A loop proline, set between a phenylalanine and a methionine, marked this site on a thioredoxin from Pseudomonadota. Around it lay a small nonpolar patch and a stretch rich in glutamates and arginines. The binder was an antibody Fv. All structures and binding effects described here were inferred by computation, and none was observed in an experiment.

Target sequence: MADTSVPDFFQRFPMERVTTGELDAELARDDDRIVILFLWGRDCPNCDIAKRQILLTPERFAWPEVRWLHDNVYDDPKMATRFGLHGIPALFVFHRGKKLGRITSWPGADAFVDAVNRQIAATGATA

Starting Fv: VH: EVQLVESGGGLMRPGGSLKLSCAASGFNFAVFVMSWVRQTPEKRLEWVAYIMALGSKAYYADTEKGRFTISRDNAKNTLYLQLSSLKIEDTAMYYCVRSNDPKFVKAYWGQGTSVTVSS VL: DIKMTQSPSSMYASLGERVTFTCKASQDVKDDLSWFQQRPGKSPKTLIYRASRLHDGVPSRFSGSGSGQDYSLTISSLEYEDMGVYFCLQSKKVPYTFGGGTKLELK

The two are predicted to dock like this:
């Protein structure tokens, strides 16, 4: 539901909530953007660090070539099962329905931005 | 909380020009898609334009092509609509809309500013 | 341009009734379909996006369904506060177009 540990994060940065049951349809959209799926939950200090770093410099994370999705795996535990999660935060990267990889912990803003930029370059994804 | 406050509407003659503003607060303005939607006196809703996050590209309805310009000032958290060559059919309530992407995902609407064009 | 047709243009219903609004597109809009409510004297408010996704703060009595060219909005049990006009919007293809609206009045 609402994220009270980083107030109003999902009102302040554009990510769309998606459940396990909705994910396949969202990945199948006719859309050339890279999808980043942010999996988080309550009592997750590293999830809070990621959210705070995004809010510190949000323009760095607002790639035209990226569509952000998210899910709270405490509210939707089937998502954790689907991806075999052993911890959160976890971020999965897709392009045109194909899983490209995972980032199983928040590596810090610079490392994350570099990784996403490499994926945009490698895939040729467009806005 | 998301707040969108439009201003700059008024009574205009055909052929005139007017610039509408939308002051945004409660969110990181630069990273959301912004749109203008108008409602005619007959209560029909008409999409006017949207402008991408960060401000690099804009899209317009055909009937407004060339007469209207959508823009944003991300340092001032303000969305603009420049109306030129006004026609009587441009009479409407003009709404500012914030969404997560161009497809109106999670759209939030302002309160509107009224434009009346009459001779 | 994609034409959006809403039927009926108006209706009357009693508190507690199940109410269904329809919206037909002139071509497949691939679930890029939103529903909005406009209460008397107020600006529009988003109810549904992506055909079936409930917007933040919208009561669970509202639901959206359909695909392709045919979409519906349902209120499972009508409440007094639901009076107003309901609009659909396709956002599949520029120019985005709204339906003409359905006015709901309570008895």
């Amino acid at each position: 539901m609402a994220d009270t540990s980083v107030p109003d994060f999902f009102q302040r940065f554009p990510m769309e909530r998606v459940t396990t049951g909705e994910l396949d349809a969202e990945l199948a959209r006719d859309d050339d953007r890279i999808v980043i799926l942010f999996l988080w939950g309550r009592d997750c200090p590293n999830c809070d660090i990621a959210k705070r770093q995004i809010l510190l410099t949000p323009e760095r994370f607002a790639w035209p070539e990226v569509r952000w999705l998210h899910d709270n795996v405490y509210d939707d535990p089937k998502m954790a099962t689907r991806f075999g999660l052993h911890g959160i935060p976890a971020l999965f990267v897709f392009h045109r329905g194909k899983k490209l990889g995972r980032i199983t912990s928040w590596p810090g803003a610079d490392a994350f931005v570099d990784a996403v930029n490499r994926q945009i370059a490698a895939t040729g994804a467009t806005a | 909380e998301v707040q969108l406050v439009e201003s700059g509407g008024g009574l205009m003659r055909p052929g005139g020009s007017l610039k509408l503003s939308c002051a945004a607060s409660g969110f990181n303005f630069a990273v959301f898609v912004m749109s203008w939607v108008r409602q005619t006196p007959e209560k029909r809703l008409e999409w006017v334009a949207y402008i991408m996050a960060l401000g690099s590209k804009a899209y317009y309805a055909d009937t407004e092509k060339g007469r209207f310009t959508i823009s944003r000032d991300n340092a001032k958290n303000t969305l603009y609509l420049q109306l030129s060559s006004l026609k009587i059919e441009d009479t409407a309530m003009y709404y500012c809309v914030r969404s997560n992407d161009p497809k109106f995902v999670k759209a939030y609407w302002g309160q509107g500013t009224s434009v009346t064009v009459s001779s | 341009d994609i034409k959006m047709t809403q039927s009926p243009s108006s209706m009357y219903a009693s508190l507690g009734e199940r109410v269904t609004f329809t919206c037909k597109a002139s071509q497949d809009v691939k679930d890029d379909l939103s529903w909005f409510q406009q209460r008397p004297g107020k600006s529009p408010k988003t109810l549904i996006y992506r055909a079936s996704r409930l917007h933040d703060g919208v009561p669970s009595r509202f639901s959206g369904s359909g695909s392709g060219q045919d979409y519906s909005l349902t209120i499972s049990s009508l409440e007094y506060e639901d009076m107003g006009v309901y609009f659909c919007l396709q956002s599949k293809k520029v120019p985005y177009t709204f339906g003409g609206g359905t006015k709901l009045e309570l008895k």

Numbering runs sequentially along each chain rather than by an antibody scheme, and binder residues are labelled VH or VL. In the starting model, VH lay against target Q11 to E16 and the region from P58 to A62, while VL mainly faced target E16, E22, E26 and R29. Each candidate was built on the working design, the best one so far, and compared with it.

## Candidate 1: VH 32

Swapping F to L at VH position 32 was predicted to bind far more weakly. The phenylalanine, in CDR-H1, had rested against target R12, F13 and P14. With leucine, the complex could not be placed reliably. Leucine is also nonpolar, so the ring's size or flat face may have been what mattered.

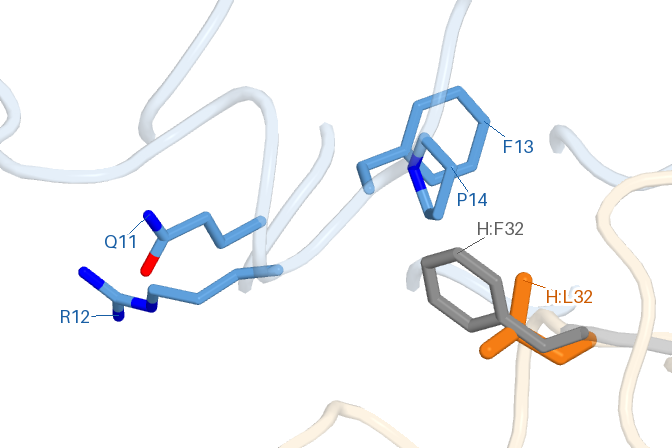
F to L at VH position 32 beside target Q11, R12, F13 and P14, with the old side chain gray, the new one orange and target residues blue. In every panel, a dashed line is a polar contact in that particular model; the text counts only contacts that most of the models share.

## Candidate 2: VL 50

R to L at VL position 50 brought a predicted loss. This CDR-L2 arginine had formed a salt bridge with target E26 and leaned on target R29, despite their like charges. Leucine still touched R29 but could not pair with E26. The pose shifted, and VH V31 and F32 lost some packing. The salt bridge apparently outweighed any repulsion.

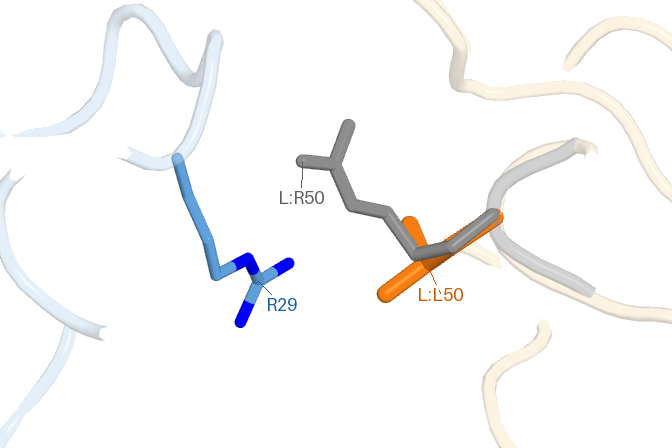
R to L at VL position 50 near target R29, with the old binder overlaid on the new pose.

## Candidate 3: VL 53

With R to Q at VL position 53, predicted affinity decreased sharply. The arginine, also in CDR-L2, had formed salt bridges with target E16, E22 and E26 and a hydrogen bond to the backbone of target R17. Shorter and neutral, glutamine made no lasting contact. VH N100 and K106 picked up E16, but VH V31 and F32 lost packing. This acidic cluster seemed to call for a long, positive side chain.

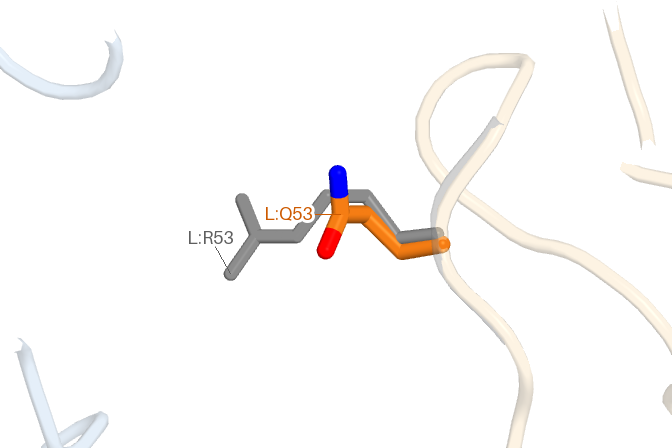
R to Q at VL position 53, with the old binder overlaid on the new pose and no target residue near enough to draw.

## Candidate 4: VH 28 and 52

N to F at VH position 28, together with M to R at VH position 52, was predicted to bind more tightly. The CDR-H1 asparagine had hydrogen-bonded to the backbone of target R12 and touched target P58. Phenylalanine bonded to R12 through its own backbone and packed against target R12, L55 and P58, largely nonpolar company that suits a ring.

In CDR-H2, the methionine had made no stable contact, and arginine only grazed target P64 and A127. VH N100 also gained a hydrogen bond to the backbone of target M15. The ring was the likelier contributor, but neither swap was tested alone. Both entered the working design.

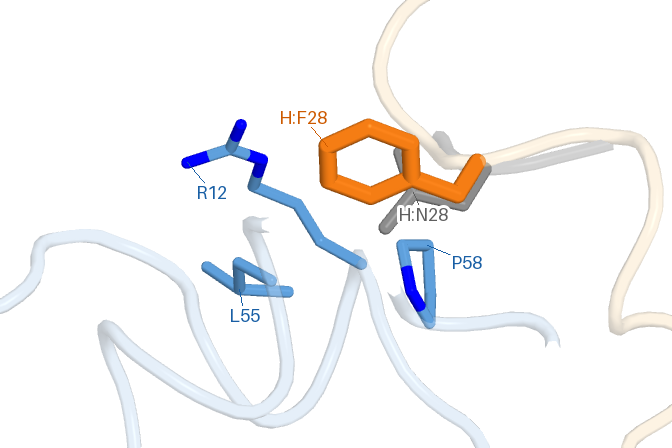
N to F at VH position 28 beside target R12, L55 and P58.

## Candidate 5: VL 50

R to G at VL position 50 produced a large predicted loss. Glycine made a backbone hydrogen bond to target R29, but gave up the packing there and the salt bridge with target E26. VH N100 lost its bond to target M15. As with leucine, relief from nearby positive charges evidently did not repay losing E26.

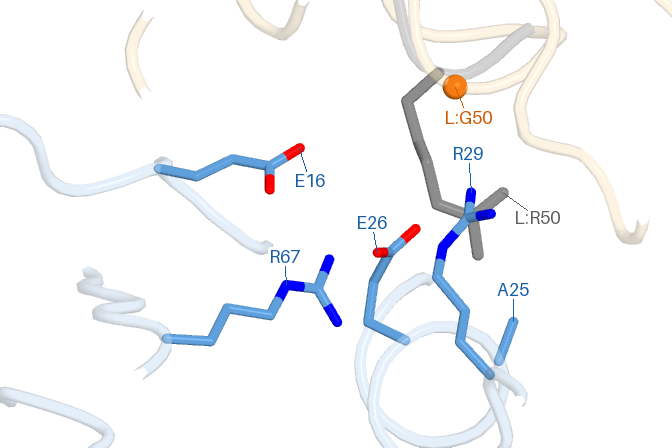
R to G at VL position 50 among target E16, A25, E26, R29 and R67.

## Candidate 6: VH 103

Changing K to R at VH position 103 increased predicted affinity. In CDR-H3, lysine had brushed target R29, whereas arginine brushed target D30, a more suitable charge. VL R50 also no longer sat close to target R67. Such faint changes did not clearly explain the gain. The swap was carried forward.

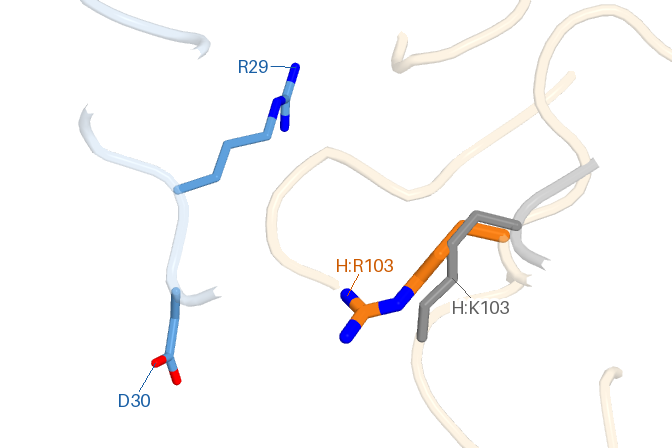
K to R at VH position 103 near target R29 and D30.

## Candidate 7: VH 32

F to Q at VH position 32 scored far below the working design in predicted binding. No dependable pose emerged once a polar amide replaced the ring that had covered target R12, F13 and P14. As with leucine, the missing aromatic surface was a plausible cause.

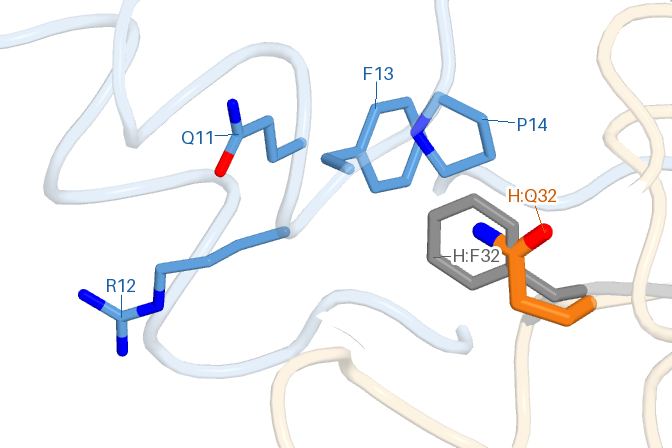
F to Q at VH position 32 beside target Q11, R12, F13 and P14.

## Candidate 8: VL 30 and 53

K to R at VL position 30 and R to Y at VL position 53 were together predicted to be very harmful. In CDR-L1, the new arginine formed a salt bridge with target D30, where lysine had held no contact. Tyrosine touched target E22 and hydrogen-bonded to E26, but the salt bridges from position 53 vanished. Hydrogen bonds to target Q11 and R12 went too. Given the earlier glutamine result, the lost charge was the main suspect, though the swaps were not separated.

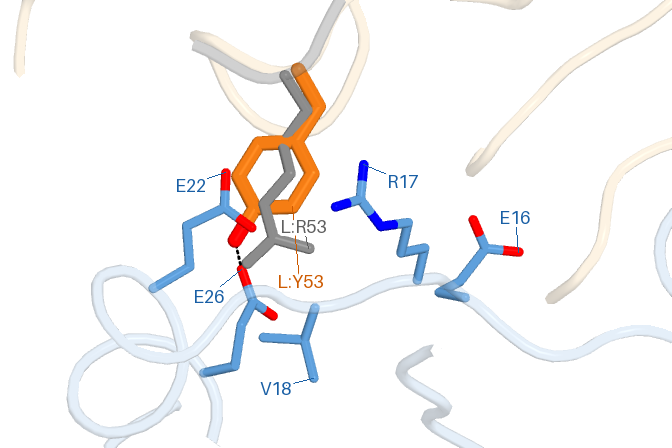
R to Y at VL position 53 among target E16, R17, V18, E22 and E26.

## Candidate 9: VH 32 and 54

Predicted affinity fell steeply with F to K at VH position 32 plus L to K at VH position 54. The phenylalanine had covered target R12 to P14, and the CDR-H2 leucine had rested on target E59. Lysine might have complemented E59, but no trustworthy pose remained to show it. Losing F32 could have sufficed, leaving the effect at position 54 unknown.

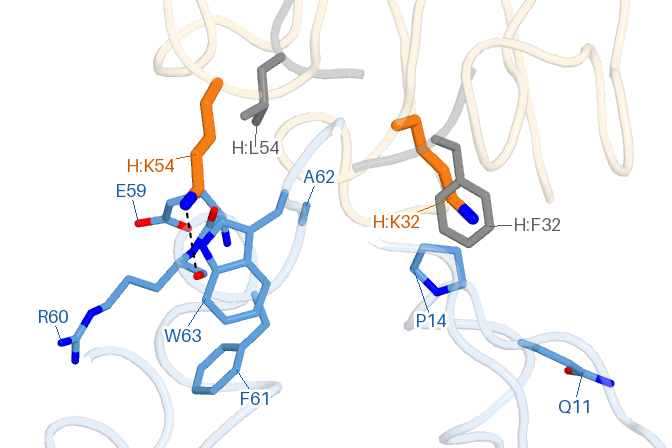
F to K at VH position 32 and L to K at VH position 54, with target Q11, P14 and E59 to W63.

## Candidate 10: VH 54

L to Y at VH position 54 was predicted to bind much more weakly. Tyrosine kept leucine's packing on target E59 and added a hydrogen bond to its backbone. However, VH V31 lost E59, VL D56 lost its hydrogen bond to target Q11, and VL R50 again approached target R67. The bulkier ring may have nudged the Fv out of position, since the local contacts alone did not explain the loss.

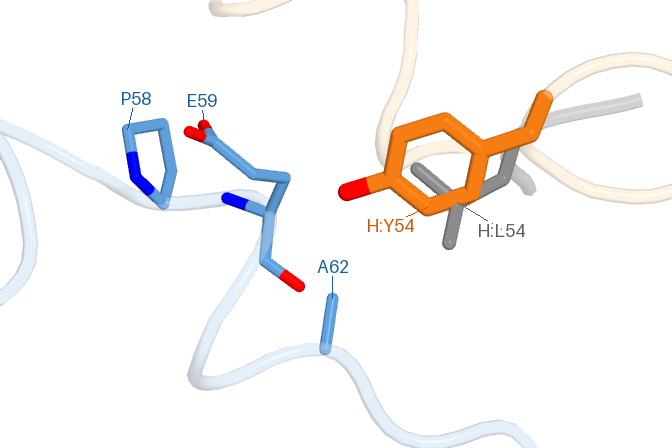
L to Y at VH position 54 beside target P58, E59 and A62.

## Candidate 11: VL 32

D to E at VL position 32 gave a large predicted gain. This CDR-L1 aspartate had paired with target R29 in the starting model, but no longer did so steadily in the working design. Glutamate restored the salt bridge, probably because its extra methylene lengthened its reach. VH L54 also gained packing on target A62, although VL R50 and R53 now lay near the like-charged target R67. This candidate became the working design.

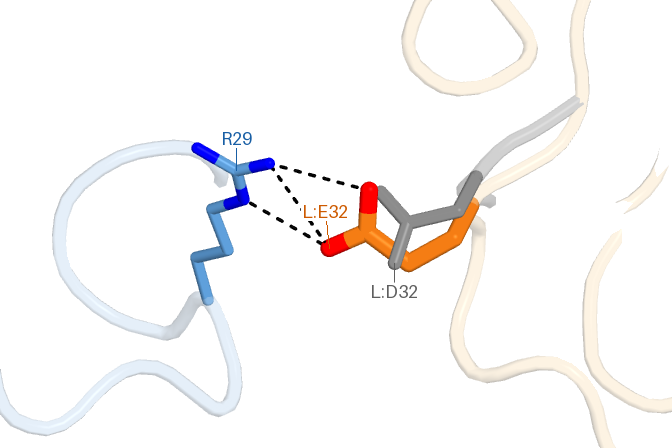
D to E at VL position 32 beside target R29.

## Candidate 12: VH 27 and 32

Combining F to E at VH position 27 with F to I at VH position 32 was predicted to be severely harmful. Both CDR-H1 rings had lain against target R12, with F32 also covering target F13 and P14. The new complex had no reliable pose. That matched the earlier swaps at position 32, so nothing separate could be concluded about position 27.

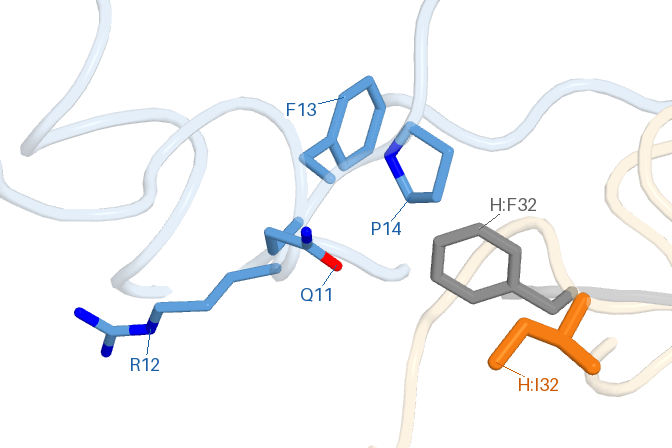
F to I at VH position 32 beside target Q11, R12, F13 and P14.

## Candidate 13: VL 32

For E to L at VL position 32, predicted affinity decreased greatly. The salt bridge with target R29 disappeared, and leucine found no lasting partner. VH D101 also lost R29, and VH N100 and K106 lost contacts with target E16. VL R50 gained a backbone hydrogen bond to R29 and a salt bridge with target D31, but approached target R33. Position 32 appeared to need negative charge as well as reach.

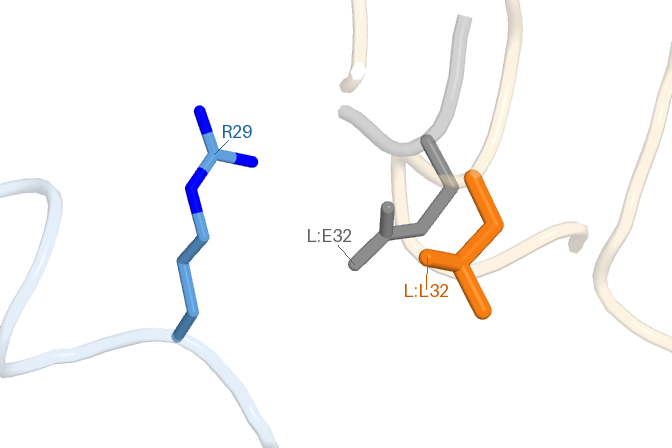
E to L at VL position 32 beside target R29.

## Candidate 14: VH 28 and 103

F to Y at VH position 28 with R to S at VH position 103 led to a large predicted loss. Tyrosine kept the backbone bond to target R12 and the packing on L55 and P58, and added a hydrogen bond to the L55 backbone. Yet both it and VH F27 stopped packing against R12. Serine hydrogen-bonded to target R29, where arginine had only skimmed R29 and D30. Lost packing or lost charge could have been responsible.

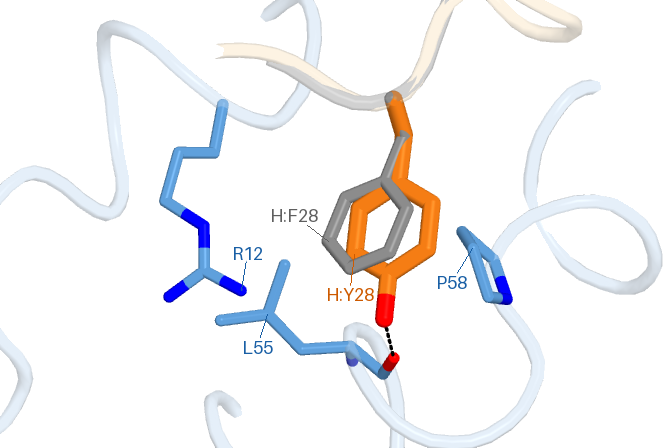
F to Y at VH position 28 beside target R12, L55 and P58.

## The resulting design

Candidate 11 was the best overall, predicted to bind far more tightly than the start, with a confidently modelled interface. It carried N to F at position 28, M to R at position 52 and K to R at position 103 in VH, and D to E at position 32 in VL.

Final Fv: VH: EVQLVESGGGLMRPGGSLKLSCAASGFFFAVFVMSWVRQTPEKRLEWVAYIRALGSKAYYADTEKGRFTISRDNAKNTLYLQLSSLKIEDTAMYYCVRSNDPRFVKAYWGQGTSVTVSS VL: DIKMTQSPSSMYASLGERVTFTCKASQDVKDELSWFQQRPGKSPKTLIYRASRLHDGVPSRFSGSGSGQDYSLTISSLEYEDMGVYFCLQSKKVPYTFGGGTKLELK

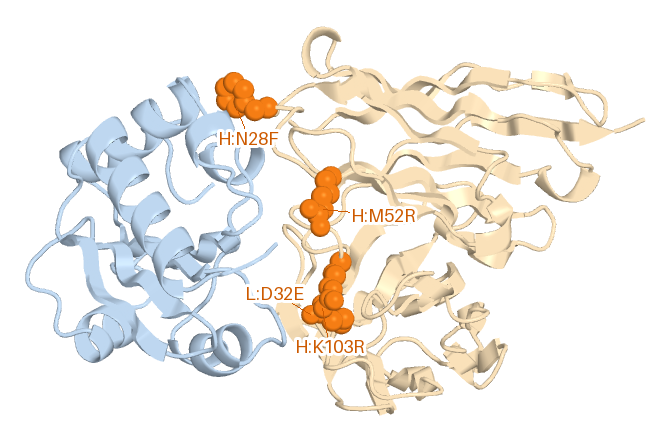
The final complex, with the target pale blue, the binder pale orange and side chains that differ from the start as orange spheres.

## What this target wanted

On VH, the predictions favored phenylalanine at position 32 over target R12, F13 and P14, as every candidate without it lost a reliable pose. They also favored leucine over tyrosine at position 54 and arginine over lysine at position 103. Phenylalanine at position 28 suited target R12, L55 and P58, though its evidence came only from paired swaps.

On VL, they favored complementary charges with enough reach: arginine at position 50 for target E26, arginine at position 53 for target E22 and E26, and glutamate at position 32 for target R29. They argued against neutralizing any of these, even to relieve a nearby like charge, and against accepting a new hydrogen bond at the cost of established packing or salt bridges.